Editing an antibody Fv against uroporphyrin-III methyltransferase

Target, uroporphyrin-III methyltransferase: MFRIKRVYEPRTRSDGQRFLVERLWPRGIKKEALAQDAWIKEVAPSTQLRQWFGHRVERWEPFMQRYRHELDANQDAWKPLLEAGRHGTVTLLYSARDVEHNGALVLRDYLAARAHR

Starting Fv (chains H: and L:, each numbered sequentially): VH: EVQLQESGPSLVKPSQTLSLTCSVTGDLVPTDAWSWIRKFPGNKLEYMGYINYRGDTHYHPSLKSRISITRDTSKNQHYLQLSSVTTEDTATYYCANGFTAYWGEGTLVTVSA VL: DIVLTQSPATLSVTPGDSVSLSCRASQSVLFLLHWYQQKSHESPRLLIKYATKRVSGIPSRFSGSGSGTDFTLSINSVETEDFGMYFCQQRFSRPVTFGGGTKLEIK

The predicted pose of the binder on its target:
């Protein structure tokens, strides 16, 4: 089961394994405080794609398509997440304020679609 | 916070089926998976397989024809059955959660005539 | 199956020594390599996740490094409670496999 959670929300046991899927460390969080199991920078949207999106909601659909293309080309980055999800819940930690338009949502759906194969 | 305990016979005859129960107590995560691992004489560990929260199973290829892992979520129990045992199946059997972060105490099972 | 080869098989040390235990994978497991300790008459205990992440409650003298095929568990200043078996485990590819172990014993 793949879930998403903002890094600023408290950890719960139902989170299962916790992975930071941002390219940069979140502002305002000490390294020891996040309690992530691993940080997978390589699975986050490219710097160019993130900057181009710039949290502009009108760019959401093309952002999703471009990010899925990046994921298709980078199986080594997300394969660990898929394998972890075979054994229980995986929570993808993200920092964006917009809970409806962020890369973690795309990644969650991408992984969930592939977990049944 | 999670406790696992194996139970079942300590002695099984060759050609019989080994049957073990894992009882889980404490603060359970409903979406966790449940695994069986065995340790042979000589300290070799073998991951036997798991059952996930959907009921899907995955087994070690060398055991696939003889192994069954099942569960009863209402009792918080999961079960190992290993058929047609030989003396080479003598081992300490452990149950664990999916990531093998929590382990039972282990139970020695001897296969002997 | 991915084979994990641990070396040395036995490591004899005096408390206070610093040691390194090797685990080599037959193919890349990326960072999906985990370390366990098993003392006599105990169940395995998870020490390190994902090559480098120390589990909560594990002393800071334990550290992990490596990626791909070559991994190391380091123990800085071994204490008497550290003697026992150490196993690596890969979860990159099914089936999950363990290394053959390294026995850490008192010299």
């Amino acid at each position: 089961m793949f879930r998403i959670k903002r890094v600023y929300e408290p950890r719960t046991r139902s989170d299962g394994q916790r992975f930071l899927v941002e390219r940069l460390w979140p502002r305002g969080i000490k390294k020891e405080a996040l309690a992530q199991d691993a940080w997978i920078k390589e699975v986050a949207p490219s710097t160019q794609l993130r900057q181009w999106f710039g949290h502009r909601v009108e760019r959401w659909e093309p952002f999703m398509q471009r990010y899925r293309h990046e994921l298709d080309a980078n199986q080594d980055a997300w394969k660990p997440l898929l394998e972890a999800g075979r054994h229980g819940t995986v929570t993808l930690l993200y920092s964006a304020r917009d809970v409806e338009h962020n890369g973690a949502l795309v990644l969650r759906d991408y992984l969930a679609a592939r977990a049944h194969r | 916070e999670v406790q696992l305990q194996e139970s079942g016979p300590s002695l099984v005859k060759p050609s019989q089926t080994l049957s073990l129960t894992c009882s889980v107590t404490g603060d359970l995560v409903p979406t966790d998976a449940w695994s069986w691992i065995r340790k042979f004489p000589g300290n070799k560990l073998e991951y036997m397989g798991y059952i996930n929260y959907r009921g899907d199973t995955h087994y070690h290829p060398s055991l696939k024809s003889r192994i069954s892992i099942t569960r009863d979520t209402s009792k918080n129990q999961h079960y190992l059955q290993l058929s047609s045992v030989t003396t080479e199946d003598t081992a300490t059997y452990y149950c664990a959660n999916g990531f093998t972060a929590y382990w039972g105490e282990g139970t020695l099972v001897t296969v002997s005539a | 199956d991915i084979v994990l080869t641990q070396s040395p098989a036995t490591l004899s040390v005096t408390p206070g020594d610093s040691v390194s235990l090797s685990c080599r994978a037959s193919q890349s497991v990326l960072f999906l390599l985990h370390w366990y300790q098993q003392k006599s008459h105990e169940s395995p205990r998870l020490l390190i996740k994902y090559a480098t992440k120390r589990v909560s409650g594990i002393p800071s003298r334990f550290s992990g490094s490596g990626s791909g095929t070559d991994f190391t568990l380091s123990i800085n200043s071994v204490e008497t409670e550290d003697f026992g078996m150490y196993f690596c485990q890969q979860r990159f590819s099914r089936p999950v496999t363990f290394g053959g172990g390294t026995k850490l014993e008192i010299k």

All structures and binding effects here are computed predictions, and none has been measured.

1. The first variant is H:D32S, in CDR-H1, where the aspartate only grazes target H87 and G88. With H:D32S, this binder is predicted to grip the target far worse, so the starting design remains the incumbent. Serine finds no lasting contact, and the neighboring H:A33 loses its backbone hydrogen bond with H87. The aspartate may help hold the loop in shape.

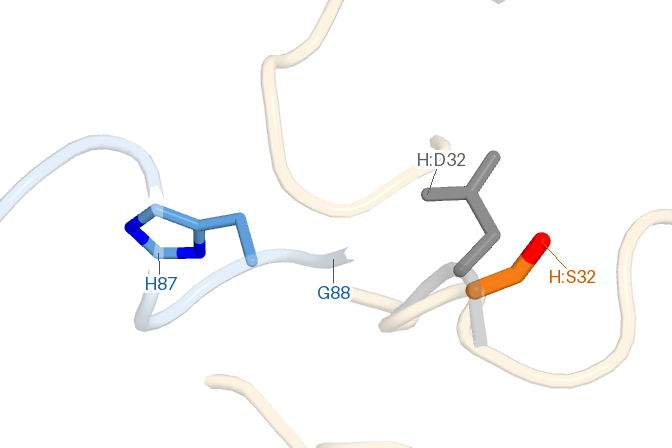
H:D32S near target H87 and G88, with the old side chain gray, the new one orange and target residues blue. Each close-up shows one of several predicted models, with close polar atoms joined by dashes; the text counts only contacts that most of the models share.

2. L:L30K+L:F92M changes a CDR-L1 leucine lying on target D76 and P80, and a CDR-L3 phenylalanine against K79. With these edits, the modelled association seems to improve, and both are kept. Lysine stays against D76, while methionine covers K79 and P80. A positive charge near D76 or a more flexible fit to the helix could explain the gain, but neither edit is tested alone.

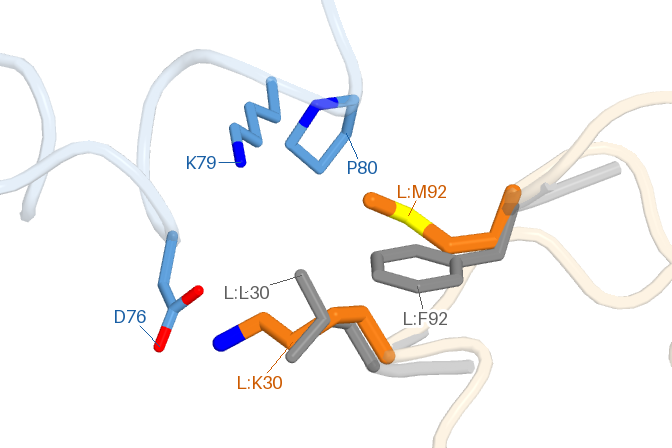
L:L30K+L:F92M with target D76, K79 and P80.

3. H:G98K adds a long, charged side chain in CDR-H3, where glycine just brushes target H87. My guess from the prediction is that it greatly weakens binding, and the incumbent stands. No reliable bound arrangement emerges, so there are no contacts to read. Space may be tight here, or the loop may need glycine's backbone freedom.

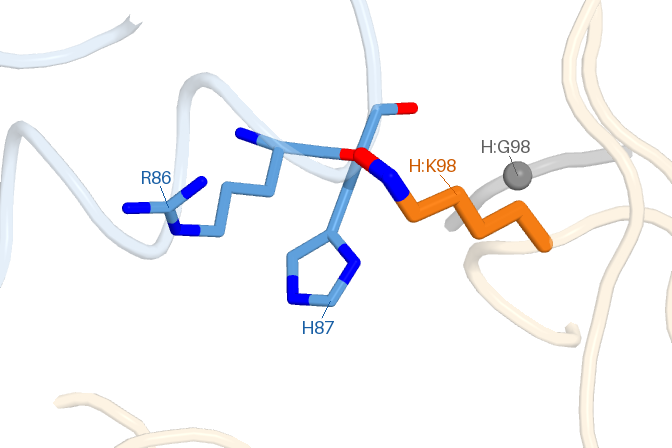
H:G98K beside target R86 and H87.

4. H:Y50D+H:F99N replaces two aromatics, one in CDR-H2 resting on target H87 and one in CDR-H3 that starts out against Q17. In the model, this variant seems to bind less strongly than the incumbent and is dropped. Aspartate hardly reaches H87, and asparagine only skims Q17 and H87. The likely cost is giving up ring packing with nothing in return.

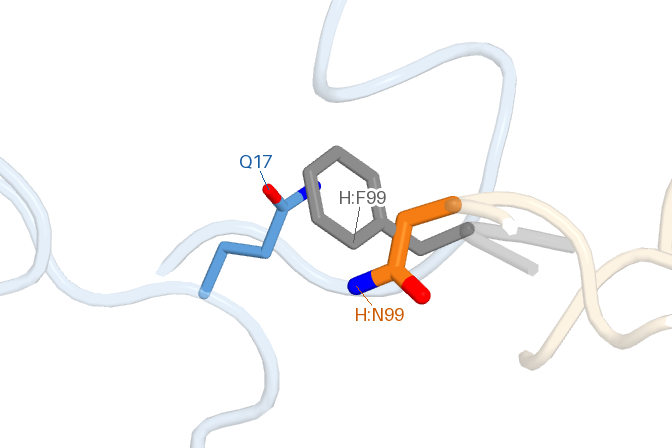
H:F99N next to target Q17.

5. L:R91L replaces a CDR-L3 arginine that hydrogen-bonds to target H87. With L:R91L in place, predicted binding rises, and the edit joins the incumbent. Leucine lies against H87, which gains a hydrogen bond from the H:G98 backbone, although H:D27 loses its packing against target R13. Arginine is costly to shield from water, so shedding that charge probably outweighs losing its bond.

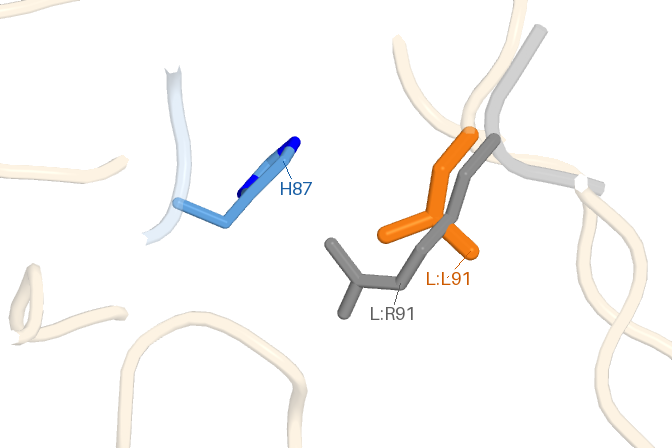
L:R91L beside target H87.

6. In H:T31L+L:L91H+L:R94E, the outgoing threonine touches target M1 and hydrogen-bonds to T89, the leucine contacts H87, and the arginine lies against the like-charged R86. With these edits, the binder is expected to grip worse, and none is kept. H:L31 retains M1 but loses the T89 bond, L:H91 still meets H87, and L:E94 scarcely reaches R86. H:Y53 also leaves M1. The charge reversal yields no salt bridge, though any of the three edits could be responsible.

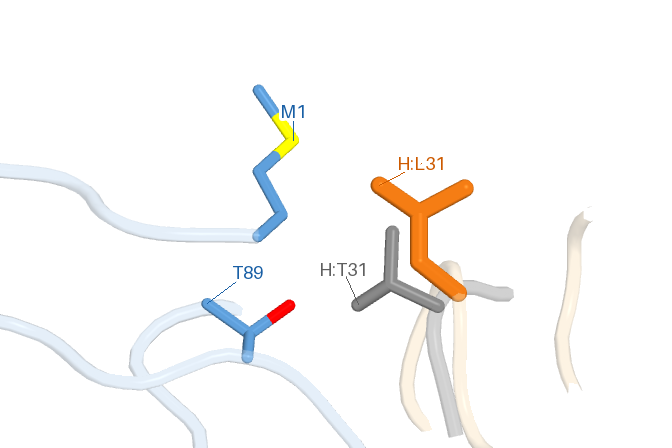
H:T31L with target M1 and T89.

7. H:A33Y+H:Y53P changes an alanine that touches target H87 and pairs with its backbone, plus a CDR-H2 tyrosine resting on M1. The computed association seems to deteriorate, leaving the incumbent as it is. H:Y33 spreads over R86, H87 and G88 without the backbone bond, and proline makes no stable contact. H:T31 comes off M1, and both H:Y50 and H:G98 lose their hold on H87. Proline may distort its loop, or the new ring may crowd H:Y50.

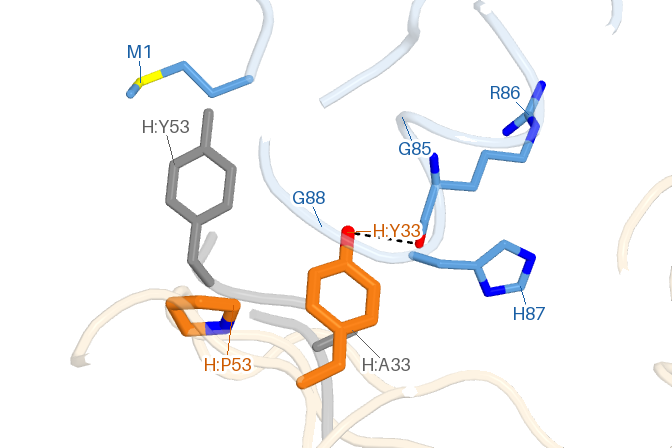
H:A33Y+H:Y53P with target M1 and G85 through G88.

8. L:L32K+L:L91F replaces two leucines, which sit against target P80 and H87 respectively. Going by the model, my guess is that the pair weakens binding severely, so it is discarded. The complex cannot be placed with confidence. A charge against nonpolar P80 is a plausible cause, but this variant cannot separate it from the added bulk of phenylalanine.

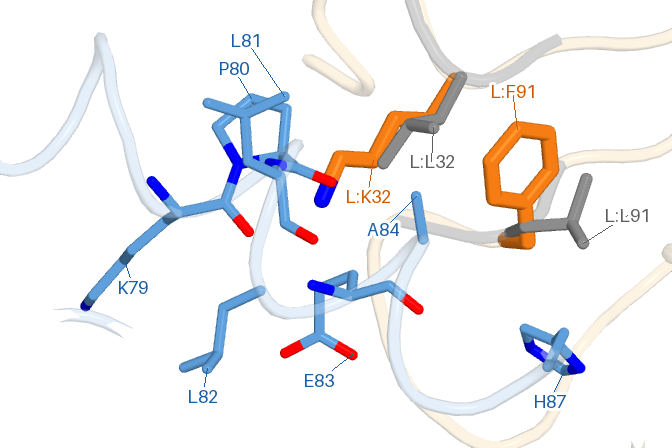
L:L32K+L:L91F overlaid on the incumbent's pose, with target K79 through A84 and H87.

9. L:F31T+L:L91R removes a CDR-L1 ring nestled against target F19, I40 and P80, and turns the leucine on H87 back into arginine. It seems from the prediction that this variant binds far less strongly than the incumbent, which stays. Arginine regains its H87 bond, but threonine holds nothing steadily. The binder shifts, breaking the backbone bonds from H:D27 to R13 and H:G98 to H87. Losing a hydrophobic anchor probably compounds the cost of restoring arginine.

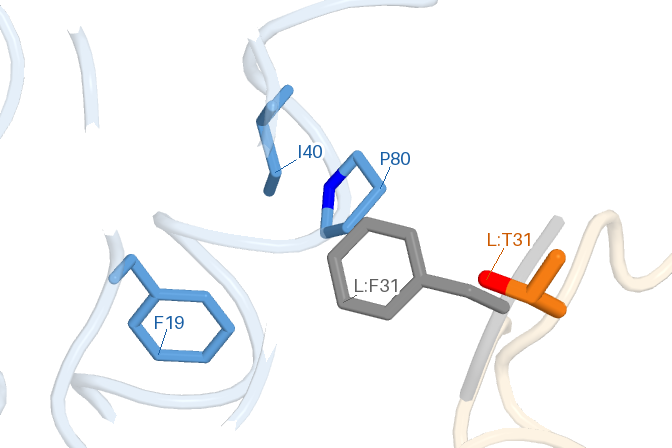
L:F31T with target F19, I40 and P80.

10. L:Y50F+L:L91G trims a CDR-L2 tyrosine that hydrogen-bonds to target Q17 and lies against Q17, F19 and D37, and removes the leucine side chain on H87. With both in place, predicted binding stays about level, and the incumbent is retained. Phenylalanine preserves the packing without the bond, while glycine merely brushes E83. Unless the edits offset each other, neither the hydroxyl nor the leucine's bulk appears essential.

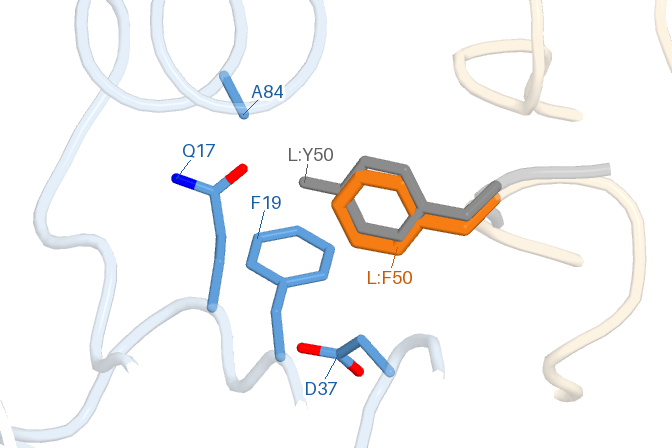
L:Y50F among target Q17, F19, D37 and A84.

11. H:G98Y puts a ring on the glycine whose backbone now hydrogen-bonds to target H87. With H:G98Y, the binder is predicted to grip much worse, so glycine stays. Tyrosine both touches and bonds to H87, but L:L91 loses H87 and L:R94 loses its packing on R86. Together with the lysine result, this suggests that a large side chain here disturbs its neighbors, however good its own contacts look.

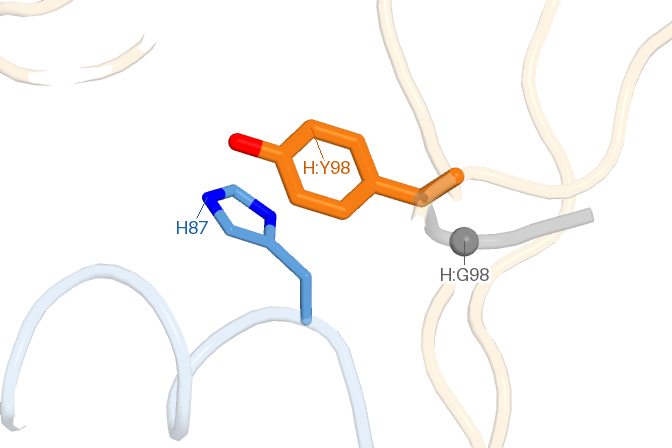
H:G98Y beside target H87.

12. H:N52G+L:L32Q changes a CDR-H2 asparagine in glancing contact with target R86 and the leucine on P80. The modelled association seems to deteriorate sharply, and neither edit is kept. No trustworthy pose is available to explain why. I suspect the polar residue at L:32, as with lysine earlier, although glycine could also loosen CDR-H2.

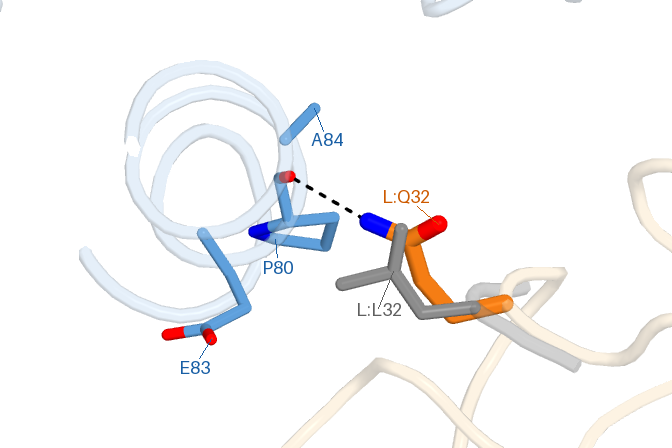
L:L32Q with target P80, E83 and A84.

13. L:F31Q+L:K53R replaces the ring on target F19, I40 and P80, along with a CDR-L2 lysine bonded to the Q36 backbone. My guess from the computation is that this weakens binding, and the incumbent stands. Arginine keeps that bond and adds contact with A35 and D37, whereas glutamine only grazes I40. The extra reach apparently cannot repay uncovering the hydrophobic patch.

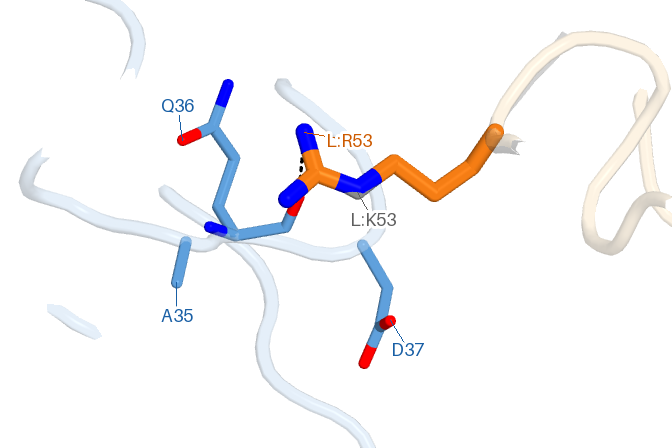
L:K53R with target A35, Q36 and D37.

14. H:A33Y+H:Y50Q+H:F99T edits three residues around target H87: the backbone-bonded alanine, the tyrosine lying against it, and a phenylalanine that now just skims it. This variant is predicted to bind more strongly than the incumbent and replaces it. H:Y33 covers R86, H87 and G88, H:Q50 hydrogen-bonds to H87, and H:T99 meets Q17 and H87. H:D32 gains a salt bridge to R13, while the backbone bonds from H:33 and H:98 to H87 disappear. Since H:A33Y also appears in variant 7, context seems to matter, and smaller neighbors may make room for its ring.

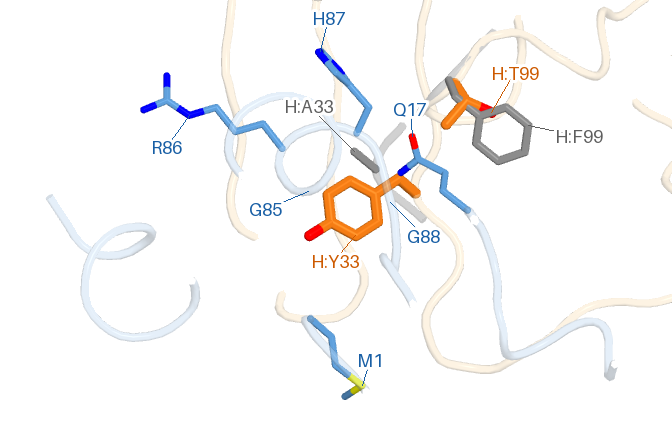
H:A33Y+H:F99T with target M1, Q17 and G85 through G88.

15. H:Y33H+L:L91F exchanges the new tyrosine over target R86, H87 and G88, and the leucine on H87. The predicted association seems to hold, so the incumbent is unchanged. Histidine keeps H87 and G88 and bonds to the R86 backbone, as does H:Q50, while phenylalanine touches A84 and H87. The added hydrogen bonds bring no clear net gain. Tolerance of L:F91 here points toward lysine as the problem in variant 8.

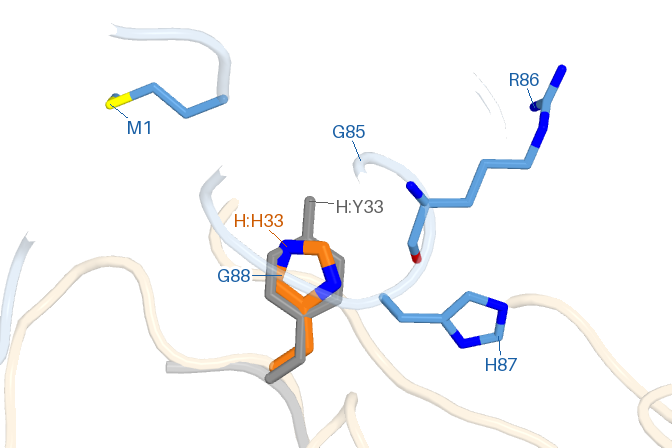
H:Y33H with target M1 and G85 through G88.

16. L:Y50I+L:L91F+L:M92Y changes the tyrosine on target Q17, F19 and D37, the leucine on H87, and the methionine along K79, P80 and E83. With these edits, the binder is expected to grip worse, and they are dropped. Isoleucine hardly reaches the old partners, L:F91 again meets A84 and H87, and L:Y92 keeps only K79 and P80. The H:D32 salt bridge also goes. Losing the L:50 ring is a likely contributor, given that phenylalanine is tolerated there.

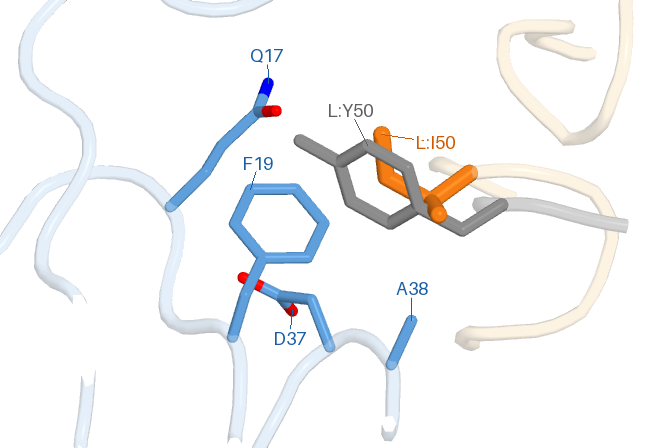
L:Y50I with target Q17, F19, D37 and A38.

17. L:L32K, now alone, replaces the leucine against target P80 and E83. My guess, following the model, is that it weakens binding drastically, so leucine stays. No dependable complex is predicted, showing that this edit suffices for a loss like that in variant 8. Despite the nearby E83, the site probably needs nonpolar packing and penalizes a buried charge.

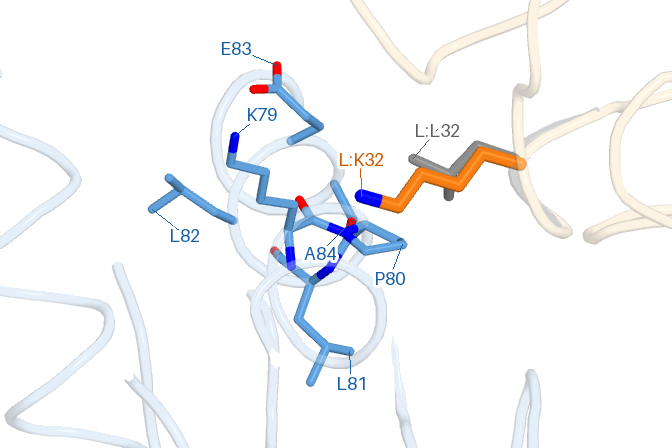
L:L32K overlaid on the incumbent's pose, with target K79 through A84.

18. L:L32F swaps the same leucine on target P80 and E83 for an aromatic ring. In the prediction, this variant seems to bind less strongly than the incumbent and is not kept. Phenylalanine reaches F19, P80 and A84, but L:F31 loses P80, L:Y50 loses its packing on Q17, and L:M92 loses K79. The ring appears to crowd its neighbors, so size likely matters along with hydrophobicity.

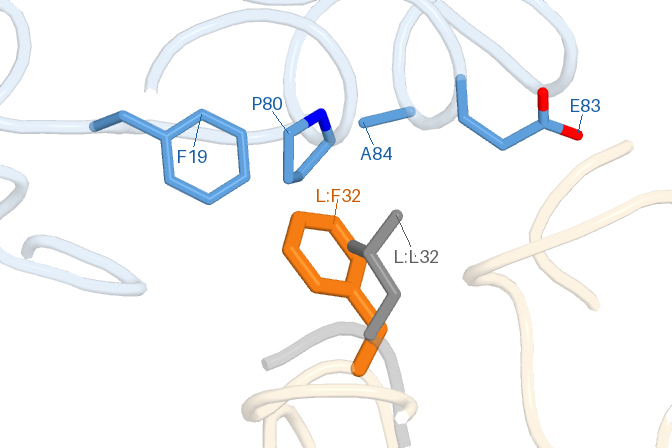
L:L32F with target F19, P80, E83 and A84.

The best design overall is variant 14, predicted to bind far better than the start. It carries H:A33Y+H:Y50Q+H:F99T+L:L30K+L:R91L+L:F92M.

Final sequence: VH: EVQLQESGPSLVKPSQTLSLTCSVTGDLVPTDYWSWIRKFPGNKLEYMGQINYRGDTHYHPSLKSRISITRDTSKNQHYLQLSSVTTEDTATYYCANGTTAYWGEGTLVTVSA VL: DIVLTQSPATLSVTPGDSVSLSCRASQSVKFLLHWYQQKSHESPRLLIKYATKRVSGIPSRFSGSGSGTDFTLSINSVETEDFGMYFCQQLMSRPVTFGGGTKLEIK

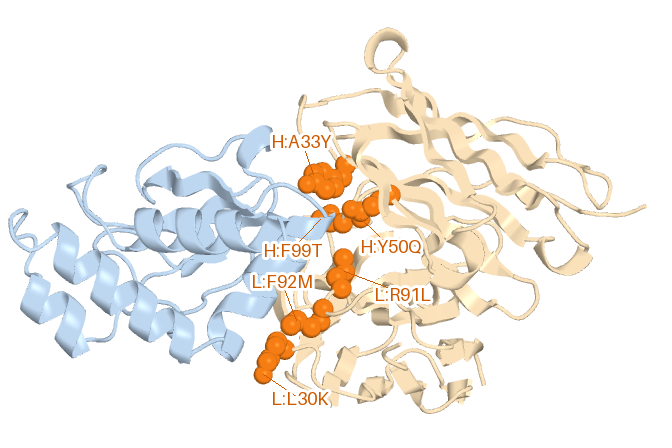
The whole final complex, with the target pale blue, the binder pale orange and side chains that differ from the start as orange spheres.

Around target H87, the predictions favor a snug, uncharged set of side chains: tyrosine or histidine at H:33, glutamine at H:50 and threonine at H:99, supported only as a combination. At L:91 they prefer leucine to arginine, with phenylalanine and glycine tolerated alongside other edits. They also favor keeping H:G98 and H:D32, the latter ending up paired with target R13.

Across target F19, I40 and the P80 helix, they favor hydrophobic cover, with phenylalanine at L:31, leucine at L:32 and an aromatic ring at L:50. Lysine at L:30 and methionine at L:92 together suit the stretch from D76 to E83.

The clearest things to avoid are large side chains at H:98, serine at H:32, and charge or extra bulk at L:32. Variants that give up the rings at L:31 or L:50 also fare worse, though those edits never appear alone. Several predicted losses come with new contacts, so check what an edit displaces as well as what it touches.